The target is an NYN domain-containing protein from Gammaproteobacteria.

Target sequence: MNEPMIVLIDGENLILRFQEMLAEGRKIKPDVIYVKDRYLWCPNIFGAIYNLLRVSYYTTVVGDADAIEQLSNEIAKLRYTCKADVNLKLKGSLNPHIYKKEHHRHKNKSVDINITIDALRHTYNKSVRRVYLMSGGGDYIPLIQEIMRHGVSVKVGAFSSGCNNELKYIADDFRYLDDKYFELNDKASSS

Starting minibinder sequence: MKLTPKELDEMIDEGKKKINEINIKADKEGDDDYDDEEIKKLMKGVLKALRMLAKLNEEEKKKLN

Predicted starting complex, target first:
């Protein structure tokens, strides 16, 4: 069964929650690509995905058109791999979606809204059978319900920090991202 | 007279652009209470265009089968 899937990554939610967990003392796995306040990626985040159409990364940048272009180019160089079969790996690059932001700390709804529009575009056109949303934000709950109402399955991946509890029960599948980005929470330090 | 799939895609993309411009303006003015009604109106138009595009694409698939 080769069911088409897309991945929609809320880069603002992920980097915010990742940085909270860093501040709590978690240790980053060596394969994680992290630039403070800019982007976060784990190239080996995916296991077996038999028909992965696209991995789209949504975030903001403070600046002008040159800043948008520069961040787009950086994110477009980020790679993923997944297992399509026992002996087959697929590779690809992230598809950047970068929106202008006037102030670093101001709330900006462009990421949430554009993820919503893009997810519904695929859902209504029946171009995918699965959506993988990477965010712990509760504002996506109505979107998840609408996607599922149209017969498209929804997987959610989120960091445990700040994750809305309803996401774990609303979506068809839910996974914490913690173990993909952070070493096991092992407090072997001495005082 | 009849909107093409390409024209509907352009309408969806233009709606996204207008929404993003409103979000940028709200950021610049520091307005946490900016008018969600204009965003809701634009979203309604985008969703309508999405449904029209889906119907046209479904009709095209039937012609190929």
């Amino acid at each position: 069964m080769n069911e088409p899937m897309i991945v929609l990554i809320d880069g603002e939610n992920l980097i915010l929650r990742f940085q909270e967990m860093l501040a709590e003392g978690r240790k980053i796995k060596p394969d994680v690509i992290y630039v403070k306040d800019r982007y976060l990626w784990c190239p080996n985040i995916f296991g077996a995905i038999y028909n992965l159409l696209r991995v789209s990364y949504y975030t903001t940048v403070v600046g002008d058109a040159d800043a948008i272009e520069q961040l787009s180019n950086e994110i477009a160089k980020l790679r993923y791999t997944c297992k399509a079969d026992v002996n087959l790996k697929l590779k690809g690059s992230l598809n950047p979606h970068i929106y202008k932001k006037e102030h670093h700390r101001h709330k900006n709804k462009s990421v949430d809204i554009n993820i919503t529009i893009d997810a519904l575009r695929h859902t209504y056109n029946k171009s995918v059978r699965r959506v993988y949303l990477m965010s712990g934000g509760g504002d996506y709950i109505p979107l998840i319900q609408e996607i599922m109402r149209h017969g498209v399955s929804v997987k959610v991946g989120a960091f445990s920090s700040g994750c809305n509890n309803e996401l774990k029960y609303i979506a068809d599948d839910f996974r914490y991202l913690d173990d993909k980005y952070f070493e096991l929470n092992d407090k072997a330090s001495s005082s | 007279m009849k909107l093409t799939p390409k024209e509907l895609d352009e309408m969806i993309d233009e709606g996204k652009k207008k929404i993003n411009e409103i979000n940028i303006k709200a950021d610049k003015e520091g307005d946490d209470d900016y008018d969600d009604e204009e965003i809701k109106k634009l979203m309604k138009g985008v969703l309508k265009a999405l449904r029209m595009l889906a119907k046209l694409n479904e009709e095209e698939k039937k012609k190929l089968n």

None of these binders has been made or tested, so every structure and binding effect is a prediction.

How does the N57I variant compare with the starting binder in affinity? It is predicted to fall short. The binder's N57, on its second helix, only grazes the target's N125, and the variant cannot be placed reliably. So faint a contact hardly explains the loss, and the starting design remains the parent sequence.

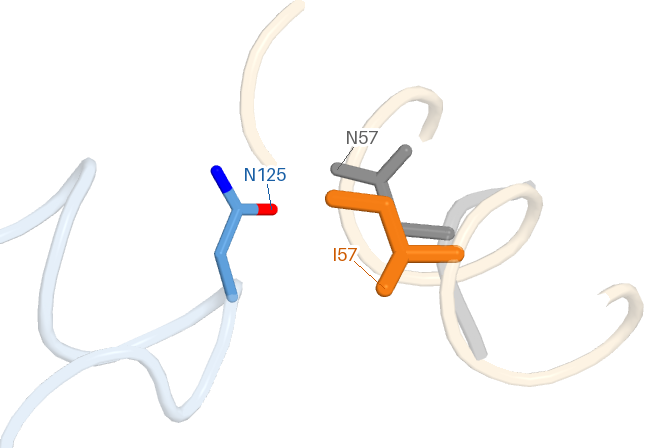
N57I laid onto the parent's pose near target N125, with the old side chain gray, the new one orange and target residues blue. In every panel, a dashed line is a polar contact in that particular model; the discussion ignores those that don't recur across predictions.

Which way does N20L/D27H/R51W/A54H shift affinity? Downward, in the prediction. In the parent sequence, N20 hydrogen-bonds to the target's S110 and N114, D27 lies against its E102, and R51 and A54 meet its Y124. The variant has no dependable pose, and no single swap can be blamed.

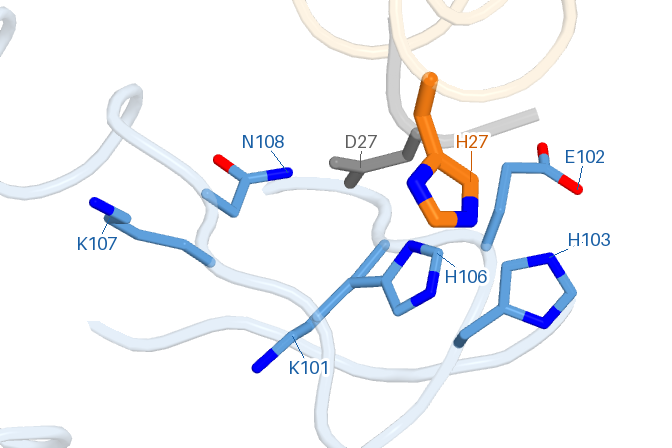
D27H laid onto the parent's pose beside target E102, H103 and H106.

What does N23D do to recognition of the target? Predicted recognition improves. N23, on the binder's first helix, rests against target K109 and hydrogen-bonds to S110. Aspartate keeps these contacts and adds hydrogen bonds to the target's H106 and N108 and the backbone of K109 and S110. A carboxylate probably suits this cluster of hydrogen-bond donors, where a lysine-rich loop enters a helix. This variant becomes the parent sequence.

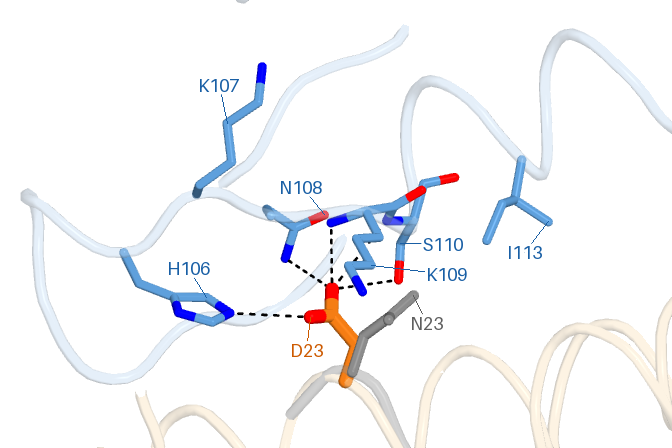
N23D among target H106, N108, K109 and S110.

Is D9N/M43K/N57I likely to strengthen binding? No, it probably weakens it greatly. The swaps remove D9's salt bridge to target R121, put a charge where M43 lies against target T116 and I117, and change the edge residue N57. With no trustworthy pose, their shares of the damage are unknown.

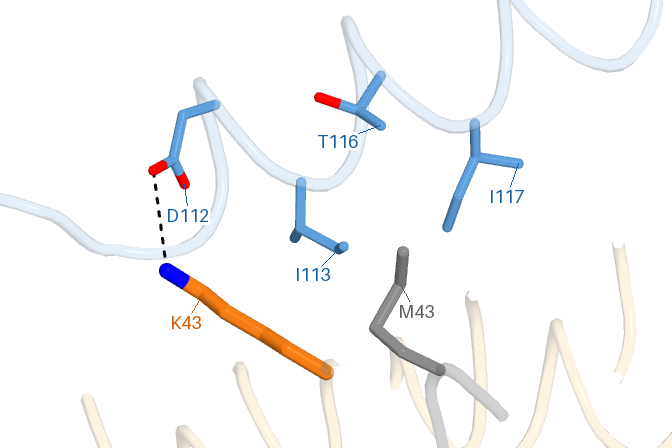
M43K near target I113, T116 and I117.

Does K61R leave affinity intact? No, computed affinity actually increases. K61, late in the second helix, has no lasting contact, whereas arginine hydrogen-bonds to the backbone of target N125. Its longer reach apparently outweighs the nearby positive charge of target K126. The swap joins N23D in the parent sequence.

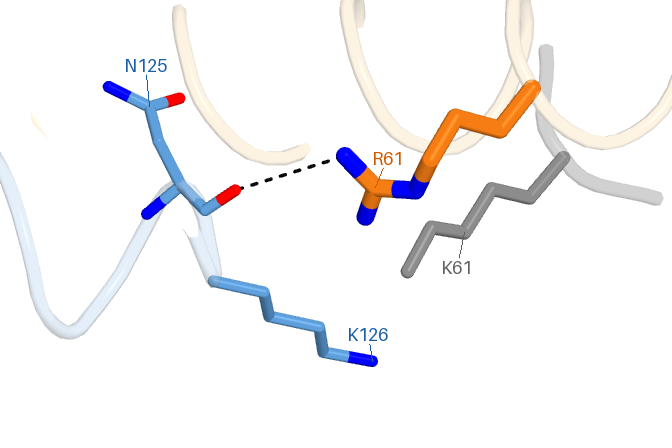
K61R beside target N125 and K126.

How does N20A/D27L/K28Y measure up to the parent sequence? Its predicted affinity falls far short, and its pose is uncertain. Alanine gives up N20's hydrogen bond to target S110, and tyrosine replaces K28 beside target E102. Leucine cannot reproduce D27's side-chain hydrogen bonding to the target's E102–H103 loop. Lost polar contacts are a plausible cause, though none is tested alone.

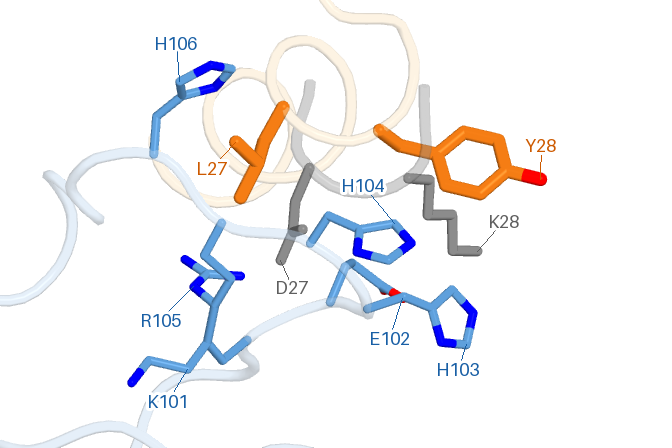
D27L/K28Y along the target loop from K101 to H106.

In which direction does N57I move affinity now that R61 is present? It likely drops. In this parent sequence, N57 hydrogen-bonds to target N125. Isoleucine still touches that residue but has no polar group to offer, which may account for the loss. N57 stays.

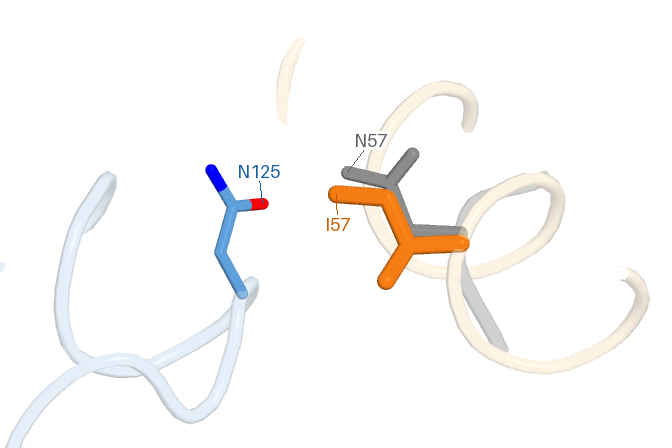
N57I next to target N125.

How does D23L affect recognition? It is expected to suffer. Leucine leans on target K109 and S110 but forfeits aspartate's hydrogen bonds to H106, N108 and S110. The binder's N20, D27 and D36 also lose polar links to the target. Similar in shape to aspartate, leucine suggests that the chemistry of D23 matters and helps seat its neighbors.

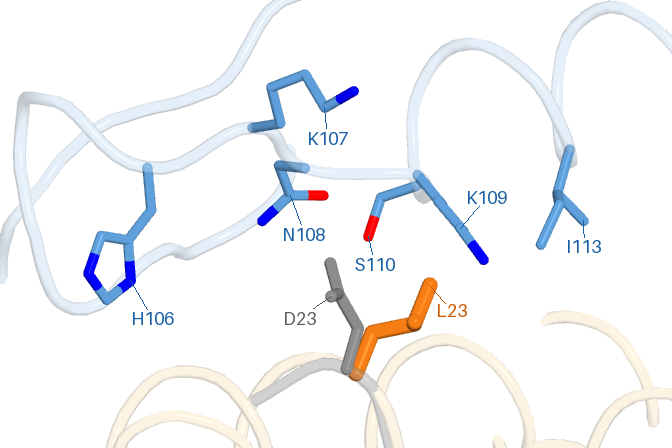
D23L facing target H106, N108, K109 and S110.

Should we expect L47F to strengthen binding? No, it is probably neutral. L47, midway along the second helix, just brushes target L120, while phenylalanine settles against both T116 and L120. The ring fits, but the added contact brings no evident benefit, and L47 stays.

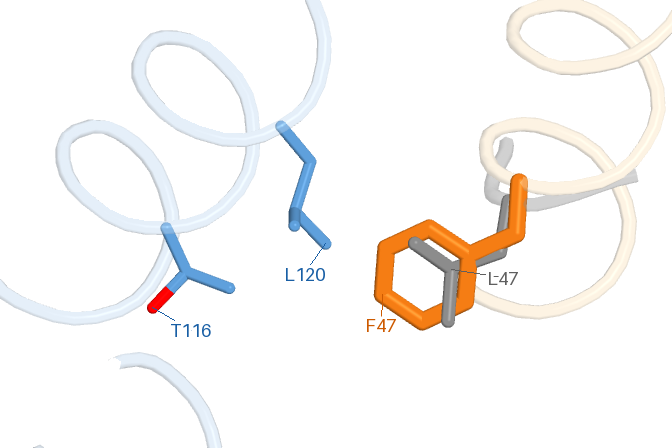
L47F beside target T116 and L120.

Does K16A/N20H/R51P leave affinity where it was? No, predicted affinity rises. Alanine loses K16's salt bridge to target D118 but also removes a positive charge near target R121. Where N20 hydrogen-bonded to S110, histidine lies against the target's Y99, K100 and S110 and bonds to the K100 backbone. Proline still touches target Y124, without R51's hydrogen bond to it or salt bridge to E146. Better packing and less repulsion may outweigh these losses, but the credit cannot be divided. All three swaps enter the parent sequence.

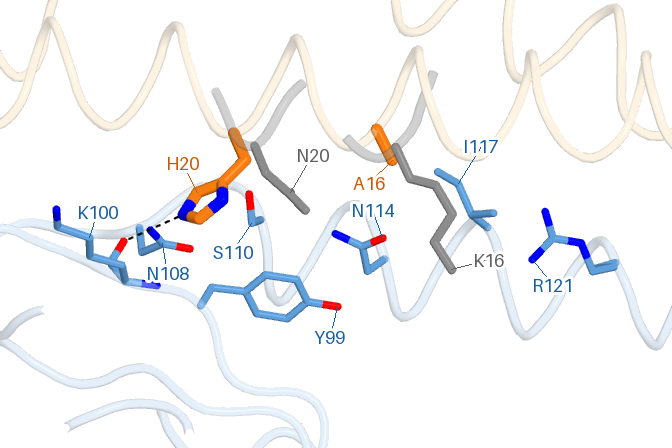
N20H and K16A near target Y99, K100, S110, N114 and R121.

Where does D23T/K28R/M43N/L50W stand against the parent sequence? Far below it in predicted affinity, with no reliable pose. The variant removes the D23 carboxylate, alters K28 beside target E102 and makes position 43 polar. It also puts a bulky tryptophan where L50 nestles against target L120, R121 and Y124. Crowding or lost contacts could be responsible.

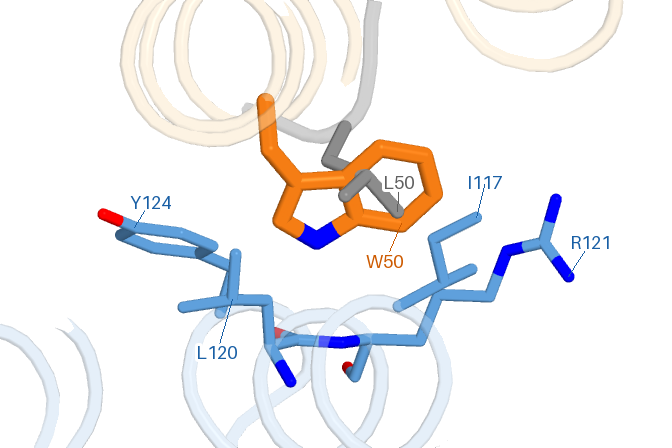
L50W amid target I117, L120, R121 and Y124.

Which way does D9N/A54G/E58I/L64S push affinity? Likely upward. N9 gives up the salt bridge to target R121, G54 retains little of alanine's contact with target Y124 and N125, and position 64 stays clear of the interface. E58 had no stable contact, but isoleucine packs against target N125 and K126, and the binder's R61 regains its bond to the N125 backbone. A snugger fit at this end may explain the gain, though no swap is isolated. All four are carried forward.

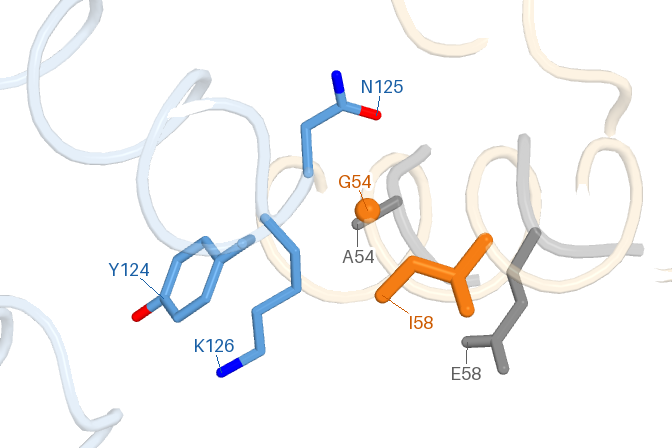
A54G and E58I beside target Y124, N125 and K126.

What is the effect of D36E/M43K/K62R on recognition? In the model it looks essentially the same. E36 loses aspartate's salt bridge to target K109, K43 keeps only a trace of methionine's contact with target I113, and position 62 remains uninvolved. The binder's D23 picks up contacts with K109, perhaps compensating. The parent sequence is unchanged.

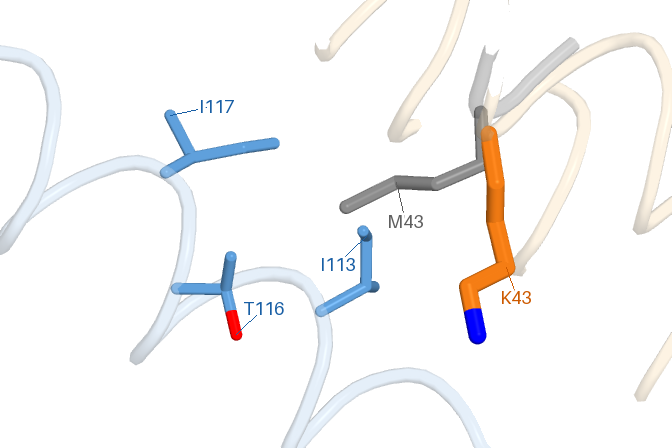
M43K facing target I113, T116 and I117.

Is N57I likely to strengthen binding with I58 now beside it? No, it is probably neutral. Again a hydrogen bond to target N125 gives way to simple packing. With I58 and R61 also holding N125, that bond may matter less, a reminder that a swap's effect can depend on its background. N57 is retained.

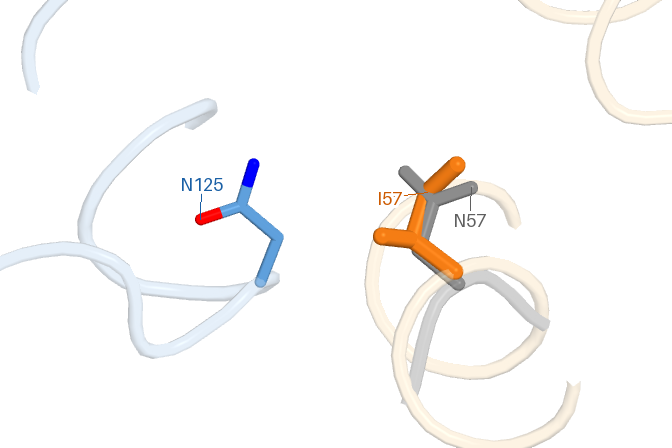
N57I against target N125.

Does affinity survive I12Y intact? No, it is predicted to drop sharply. I12, on the first helix, makes only glancing contact with target I117 and R121, and the variant has no convincing pose. Tyrosine may be too large for the space or may disturb the binder's own helix packing, but the contacts cannot settle this.

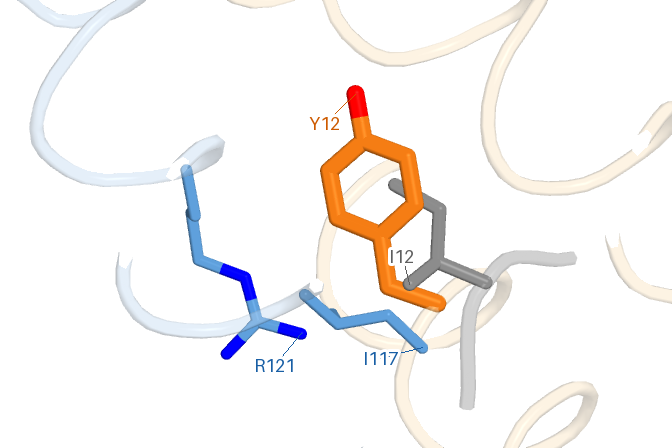
I12Y near target I117 and R121.

How does H20L/L50E/P51F compare with the parent sequence? Its computed affinity is much lower, and its placement is unclear. Leucine cannot keep H20's hydrogen bond to target S110, and phenylalanine adds bulk beside target Y124. Glutamate puts a charge into L50's largely hydrophobic seat among target I117, L120, R121 and Y124. That is probably costly, although the other swaps may contribute.

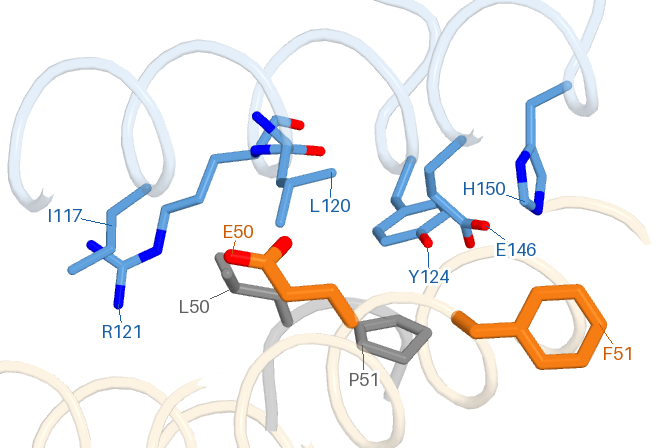
L50E/P51F near target I117, L120, R121 and Y124.

In which direction does G45Q shift affinity? Probably neither. This second-helix position makes no persistent contact with the target as either glycine or glutamine, so G45 stays.

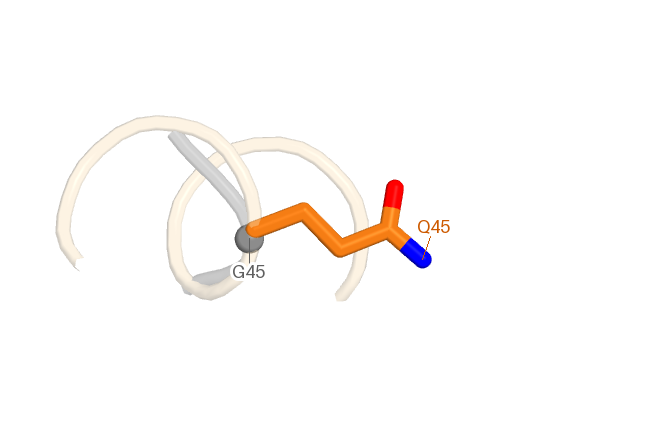
G45Q, with no target residue close enough to be drawn.

The best design is therefore the parent sequence carrying D9N/K16A/N20H/N23D/R51P/A54G/E58I/K61R/L64S. It is predicted to bind far better than the start, with a confidently modelled interface.

Final sequence: MKLTPKELNEMIDEGAKKIHEIDIKADKEGDDDYDDEEIKKLMKGVLKALPMLGKLNIEERKKSN

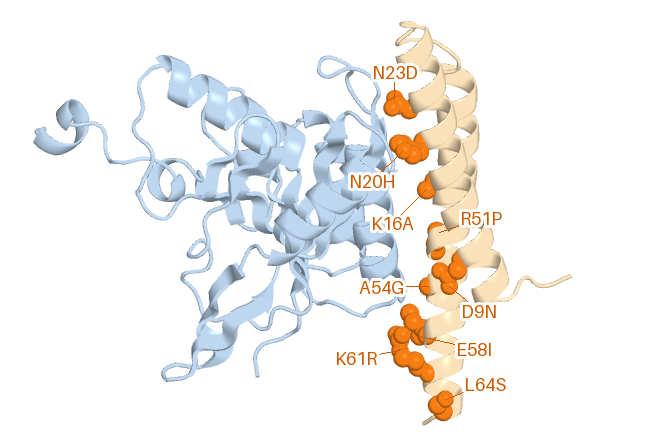
The final complex, with the target pale blue, the binder pale orange and side chains that differ from the start as orange spheres.

What, then, does this target want? At its loop from E102 to N108, the predictions favor short, acidic hydrogen-bonding side chains: binder D23, the best supported, and D27. Nearby, binder H20 offers a ring to target Y99 and a hydrogen bond to S110.

Along the target helix from I113 to Y124, they favor moderate-sized hydrophobic residues, with binder I19, M43, V46 and especially L50 making the contacts. Binder D13 and D36 pair with target R121 and K109, although the latter bridge appears dispensable. At target N125, the predictions favor an arginine at binder position 61 that reaches the backbone, supported by N57 and I58.

They argue against leucine at binder position 23 and tyrosine at 12. Less certainly, since these swaps came in groups, they discourage removing the hydrogen-bonding side chains at 20 and 27 or placing a charged or very bulky residue at 50.